A histidine, set in a loop between a proline and a glycine, marks the edge of our site, beside an arginine and a cluster of helices. It belongs to an archaeal iron (metal) dependent repressor of the DtxR family, and our binder is a nanobody. All structures and binding outcomes here are computed, never measured.

Target: MITEVEGKYIMAIYEAQMNGIVGIGPKKMAEIMNVKRPTAYEVLNKLAGMGYLKKDMGKYTLTEEGMALARRVVRNHRIIETMLYRMGIEADRACTIASRIQVNIEDDVVELICNRLGNPKECPHGRPIPEGVDK

Starting nanobody: QVQLVESGGGLVRPGGSLRLSCAASGSTISDYVMGWYRQAPGKQRELVARILISGSTKYADSVKGRFTISRDNAKNAVYLQMNSLKPEDTAVYYCNADPYGTGYLEYWGQGTQVTVSS

A model of the two together, with the target as the first chain:
């Protein structure tokens, strides 16, 4: 189980990889997360020690287990964000709330929500919703 | 840090064309996902067009076939060509920059007004 903050780091590395950027180093991660560099370094190293990231040439990339986790977190985030947006919550606020929930909601609950939304393919910000896992 | 300055807005008749420009400074935008958003009075800001680091583009359904986003990394700029303009395109248009496309940090310009009116 990872924290809300650790989930954001995992999502950021996932999104960069989807855009062709191989890995994120502590300096750029600190900028992206608006934290000091030592803070970003500590979170990245903790996630690496948990087996979700690997350090390569000063950058952190997702392991196979990290990628599986990232897909789950991103799916949860975007489904929750879409639900909140359709209920009338402004998109940026919906995104903020979804970030707090994304690591703490069960997959079967997320799938029920997704079905009630009509199985959307994209979130309100136009980002794709990863496919669900077989369960 | 990146700073974004939009230009090229104005008043145009329905069916007309405008070309918006977004000049970036402070950082090179080659590793940024860039986009154009718009906001009409009383409405939420909405995505108009996005251009990925790869050069792939995405458009809102309401503008497909009429608008074209492009980037020129050598000039550190992004453009929005708007053809066949309609009154519902009236809005303030904002340039957006997202380093690495993570979604956690976005930079915005001040906006440029586009008014489509008879």

Numbering runs sequentially along each chain, without an antibody scheme. Every mutation is in the binder, and each round builds on the incumbent, the best design so far.

Problem. P99 in CDR3 has no steady partner on the target. May I ask whether P99L is bad news for predicted binding?

Solution. No, it's good news, and P99L joins the incumbent. The leucine rests against target I32, plausibly adding hydrophobic contact, though removing proline also frees the backbone.

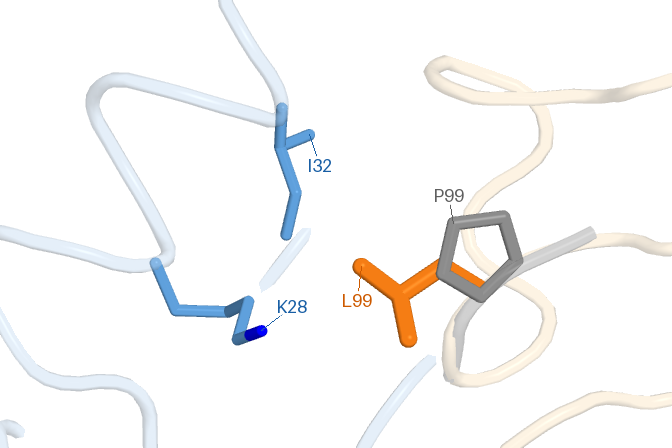
P99L near target K28 and I32, with the old side chain gray, the new one orange and target residues blue. Throughout, dashed lines are the polar contacts of just the one model drawn; the text follows the consensus of the predictions, so the two can differ.

Problem. D31 in CDR1 grazes target I21, and L52 in CDR2 grazes target N19. Say we engineer in D31K and L52W. Gain, loss, or no real change in predicted binding?

Solution. A large loss. The variant cannot be placed on the target with confidence, so we cannot tell whether the reversed charge or the bulky ring is responsible.

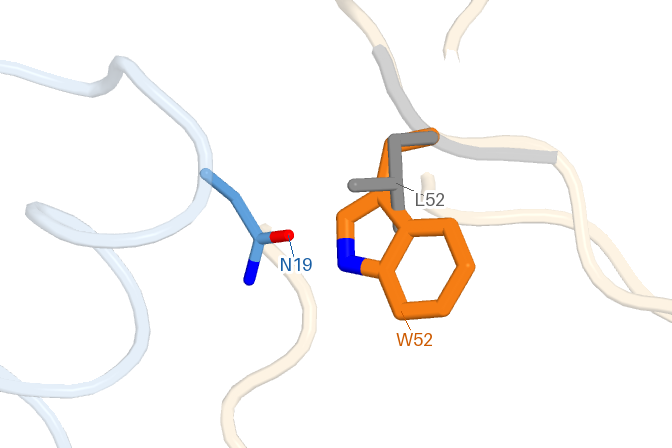
L52W near target N19, with the variant laid onto the earlier design's pose.

Problem. T102 in CDR3 sits against target A12. Is T102W worth synthesizing if we want tighter binding?

Solution. No, it is predicted to bind far worse. Tryptophan reaches target K8, M11, A12, E15, I32 and M33, but binder Y100 loses target K28, and framework Q44 loses contacts too. The ring probably fits only by shifting the binder, so touching more need not help.

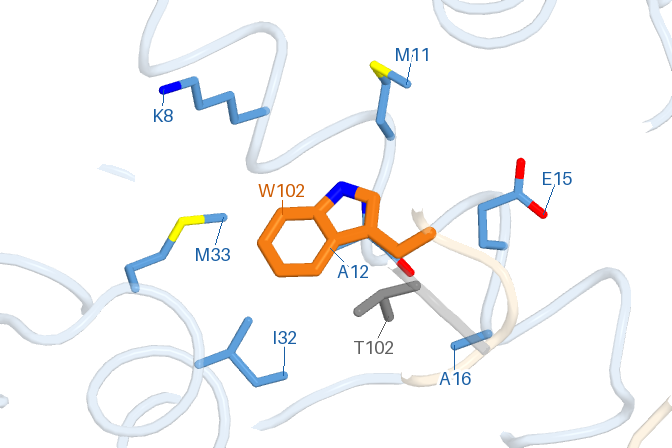
T102W among target K8, M11, A12, E15, A16, I32 and M33.

Problem. In CDR3, G103 brushes target R127, while Y107 holds no lasting contact. Are G103N and Y107N bad news for predicted binding?

Solution. Yes, they are. Neither asparagine finds a new partner, and binder K58 loses its salt bridge to target E122. Losing glycine may restrict the loop, but the two effects cannot be separated.

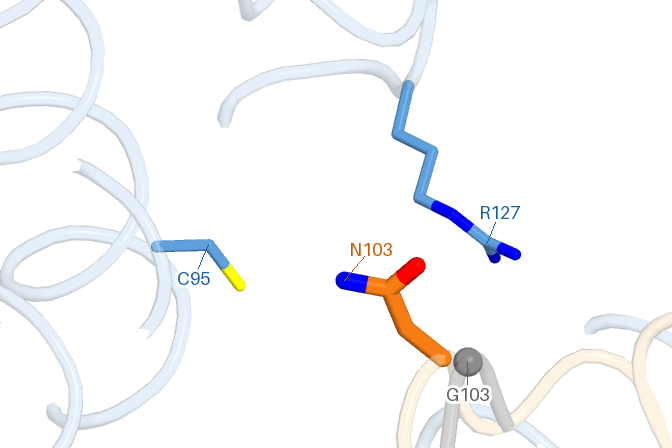
G103N near target C95 and R127.

Problem. V33 in CDR1 leans on target N19, and E106 in CDR3 has no steady partner. Suppose we introduce V33S and E106K. Predicted gain, loss, or no real change?

Solution. A gain, and both enter the incumbent. S33 hydrogen-bonds to target N19, K106 forms a salt bridge with target D92, and framework Y37 meets target H125. A hydroxyl suits an amide and a positive charge suits an acid, so either mutation may contribute.

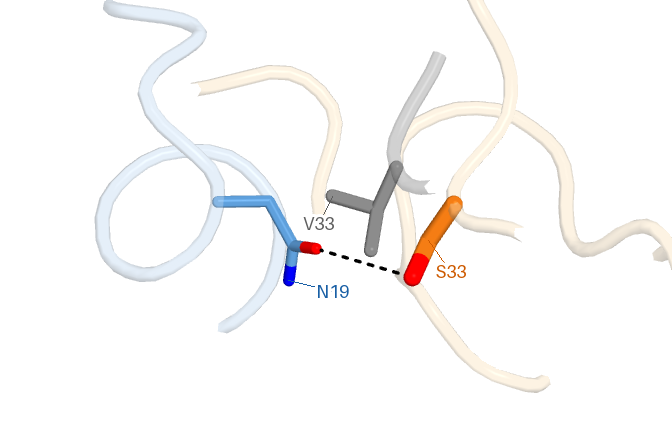
V33S beside target N19.

Problem. Y104 in CDR3 nestles among target K8, M11, A12 and M33 and hydrogen-bonds to target S99. Is Y104K worth making for tighter binding?

Solution. No, we expect weaker binding. Lysine keeps target K8 and the bond to S99 and adds I32, but gives up M11, A12 and M33. A thin, charged chain seems a poor substitute for a ring in this largely hydrophobic pocket.

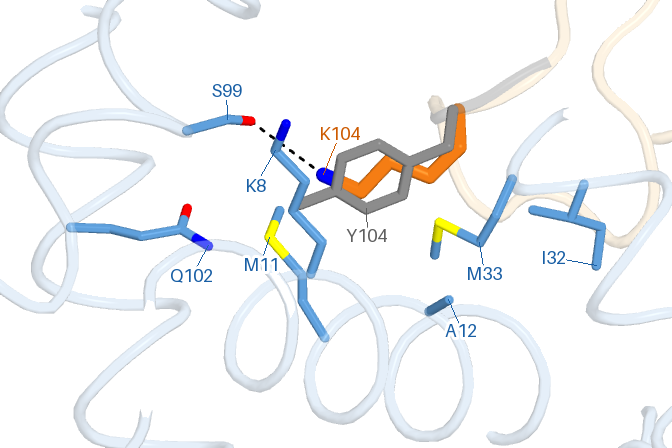
Y104K among target K8, M11, A12, I32, M33, S99 and Q102.

Problem. Binder D31 now lacks a steady partner, and I53 in CDR2 lies against target I21. Do D31N and I53K spell bad news for predicted binding?

Solution. Yes, it's bad news. K53 keeps target I21 and adds a backbone hydrogen bond to N19, while binder N31 only skims I21. These contacts do not explain the loss.

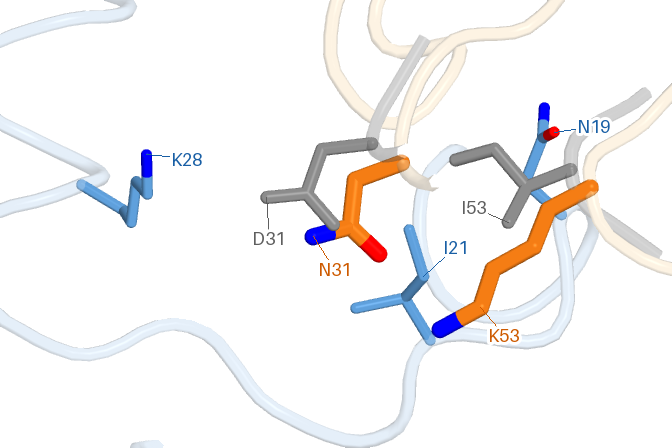
I53K and D31N near target N19, I21 and K28.

Problem. Binder D31 still has no firm contact, and Y104 occupies its pocket, bonded to target S99. Say we combine D31N with Y104M. What is the prediction: gain, loss, or little change?

Solution. A loss. Methionine keeps the pocket contacts and adds target I32, but lacks the bond to S99, and binder L99 and T102 lose I32. Tyrosine's hydroxyl may matter, though D31N, again just skimming target I21, clouds the comparison.

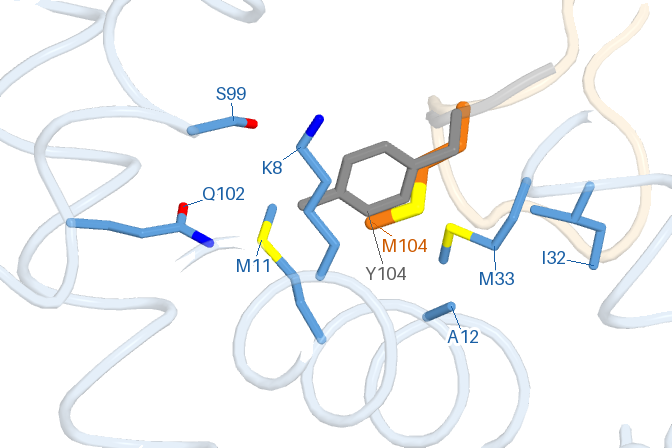
Y104M among target K8, M11, A12, I32, M33, S99 and Q102.

Problem. Binder L99 now touches target K28, E31 and I32, and T102 touches target A12 and I32. Would L99K with T102N be worth synthesizing?

Solution. No, predicted binding is far worse. K99 forms a salt bridge with target E31 but leaves K28 and I32. N102 keeps threonine's partners, while binder Y104 loses target M11 and M33. Added polarity may unsettle this hydrophobic patch more than a salt bridge can repay.

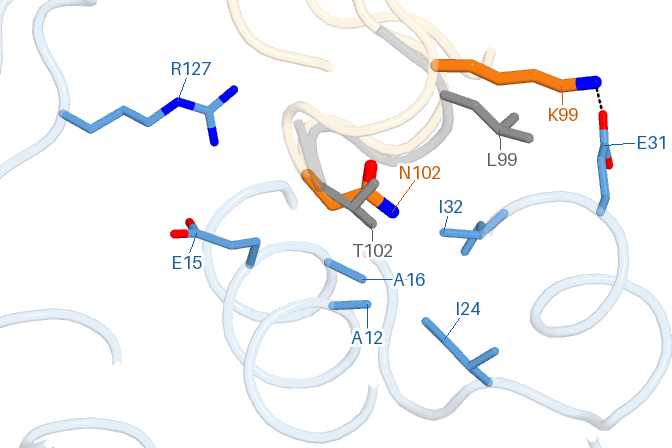
T102N and L99K near target A12, E15, A16, I24, E31, I32 and R127.

Problem. In CDR3, the backbone of G101 hydrogen-bonds to target N19 and R127, and Y104 fills its pocket. Are G101A and Y104H bad news for predicted binding?

Solution. Yes, very bad. A101 touches target N19 but loses both bonds. H104 reaches only target I32 and M33, and binder L105 moves from target E31 and I32 to H125. The loop appears to be reseated, and either mutation could be the cause.

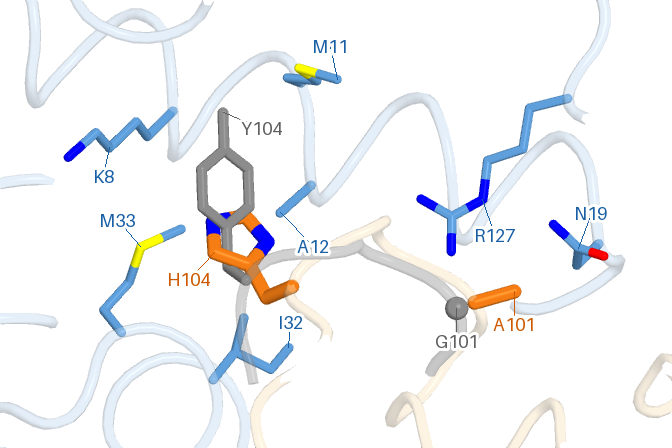
Y104H and G101A near target K8, M11, A12, N19, I32, M33 and R127.

Problem. Binder L52 now rests on target N19, and D98 in CDR3 forms a salt bridge with target R127. Say we install L52Y and D98E. Predicted gain, loss, or neither?

Solution. A loss. E98 keeps the bridge, but Y52 merely grazes target N19 and G126, and binder R50 loses contact with R127. Both replacements are longer, and perhaps one or both fit less snugly.

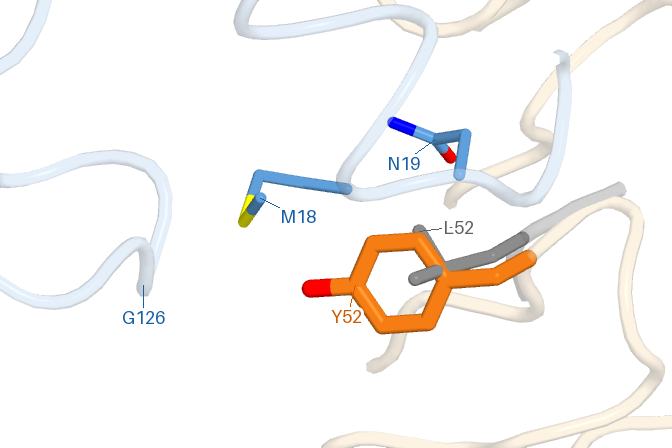
L52Y near target M18, N19 and G126.

Problem. Binder D31 remains without a steady partner. Is D31N alone worth making?

Solution. No, it is expected to bind worse. N31 finds no partner either, yet binder L99 loses target I32, and Y100 loses target A16 and I24. The effect seems indirect, perhaps through charge or loop shape. This mutation could therefore account for the losses in both pairs that contained it.

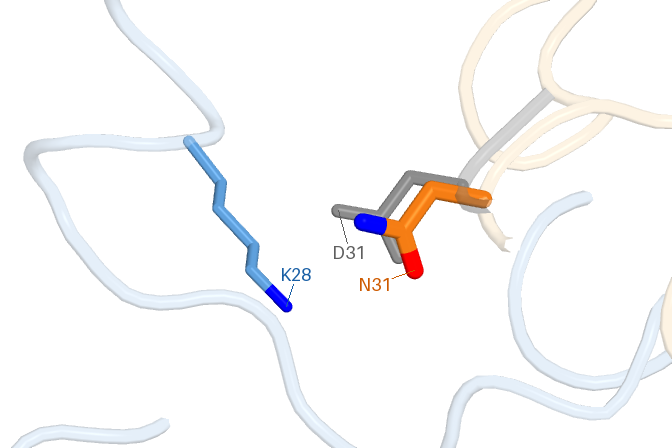
D31N near target K28.

Problem. L105 in CDR3 lies against target E31 and I32. May I ask whether L105F is bad news for predicted binding?

Solution. Yes, and by a wide margin. Phenylalanine keeps both partners and binder Y100 gains a backbone bond to target N19, but Y104 loses its bond to target S99. The rigid ring may nudge its neighbour, though the contacts hardly explain so large a drop.

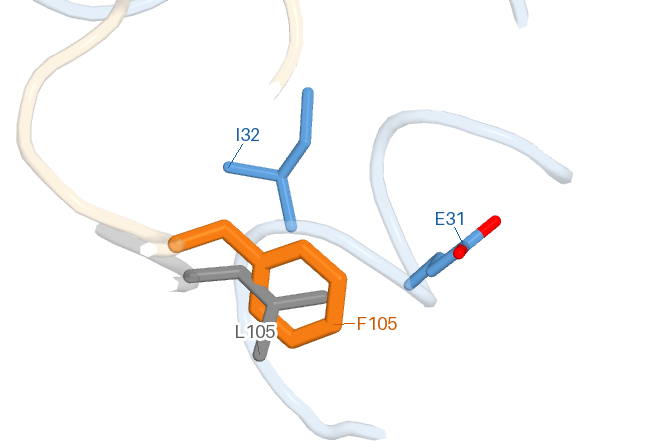
L105F beside target E31 and I32.

Problem. Y32 in CDR1 makes no lasting contact, and I53 rests against target I21. Suppose we pair Y32A with I53K. Gain, loss, or no real change in predicted binding?

Solution. A gain, and both join the incumbent. K53 touches target N19 and I21, with a backbone hydrogen bond to N19. A32 only brushes N19, but binder D31 now makes a backbone bond to it and meets I21, while L99 loses target E31 and I32. Removing the ring may let CDR1 settle closer, although neither mutation is tested alone.

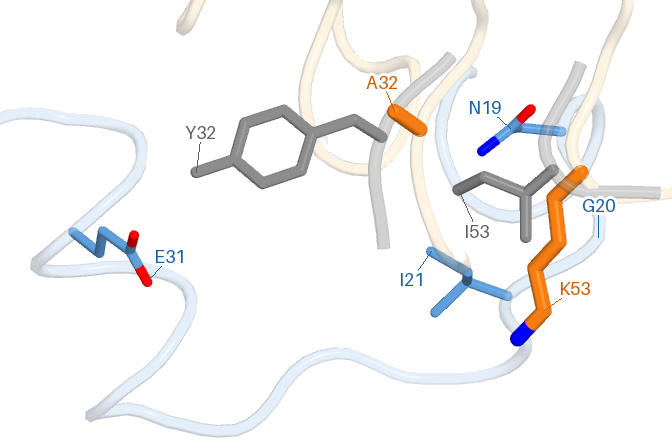
I53K and Y32A near target N19, G20, I21 and E31.

Problem. Binder T102 contacts target A12 and I32. Is T102F worth synthesizing for tighter binding?

Solution. No, the prediction is far worse. The ring reaches target K8, M11, A12 and M33, the partners of binder Y104. Binder S54 and Y100 lose backbone bonds to target N19, and K53 loses target I21. As with tryptophan, bulk here seems to displace the binder.

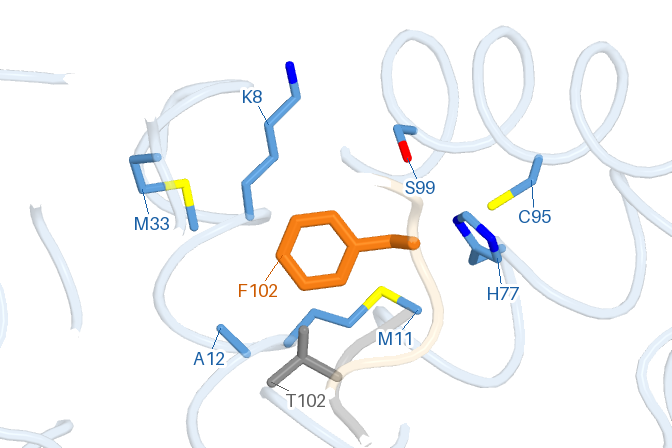
T102F near target K8, M11, A12, M33, H77, C95 and S99, with the old binder laid onto the new pose.

Problem. Binder L105 covers target E31 and I32, and K106 pairs with target D92. Are L105E and K106R bad news for predicted binding?

Solution. Yes, they are. E105 gives up leucine's packing and sits near the equally negative target E31. R106 keeps D92 and hydrogen-bonds to target H125, but approaches the positive R127, and binder Y37 loses its bond to H125. Repulsion at either position could contribute.

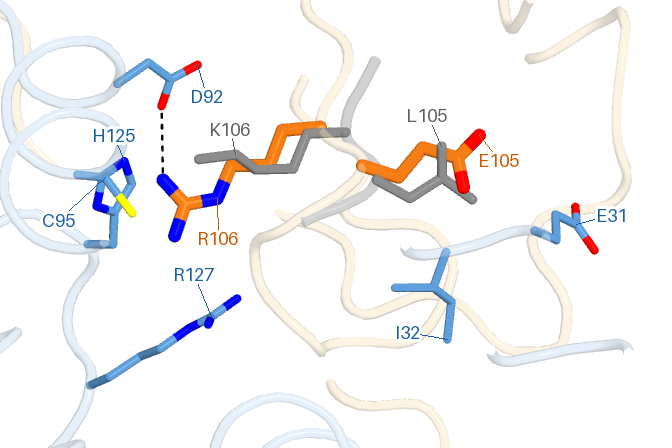
K106R and L105E near target E31, I32, D92, C95, H125 and R127.

The best design overall carries Y32A, V33S, I53K, P99L and E106K. It is predicted to bind far better than the start, with a confidently modelled interface.

Final nanobody: QVQLVESGGGLVRPGGSLRLSCAASGSTISDASMGWYRQAPGKQRELVARILKSGSTKYADSVKGRFTISRDNAKNAVYLQMNSLKPEDTAVYYCNADLYGTGYLKYWGQGTQVTVSS

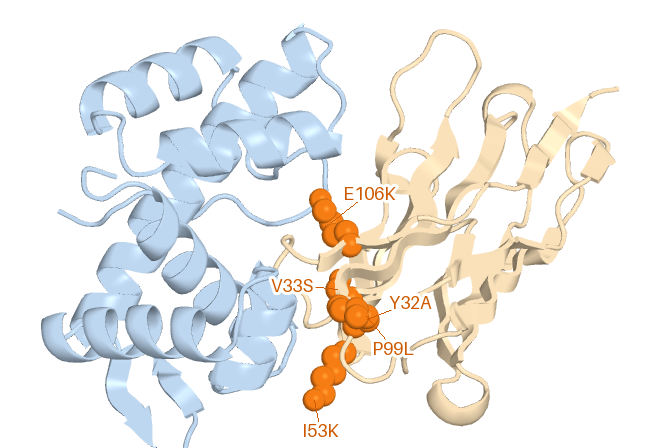
The final complex, target pale blue and binder pale orange, with side chains that differ from the start as orange spheres.

What does this target want from a binder? The predictions favor a closely fitted CDR3 across its helices. Binder Y104 supplies a ring for target K8, M11, A12 and M33 and a hydrogen bond to S99. Beside it, a small threonine at 102 and a leucine at 105 cover target I32, while Y100 spans target I21, K28, E31 and I32. Leucine is favored over proline at 99, although its direct contacts do not persist.

Around that core, the models favor polar partners. Target N19 takes backbone hydrogen bonds involving binder D31, K53, S54 and Y100, in a design with small residues at 32 and 33. Binder G101 bonds to target R127 through its backbone, and binder Y37 and R50 bond to target H125. Opposite charges pair binder D98 with target R127, K58 with target E122, and K106 with target D92.

The predictions discourage aromatic rings at binder positions 102 and 105, lysine at 104 and asparagine at 31. On the weaker evidence of paired mutations, they also discourage replacing the CDR3 glycines, enlarging L52 and bringing like charges together.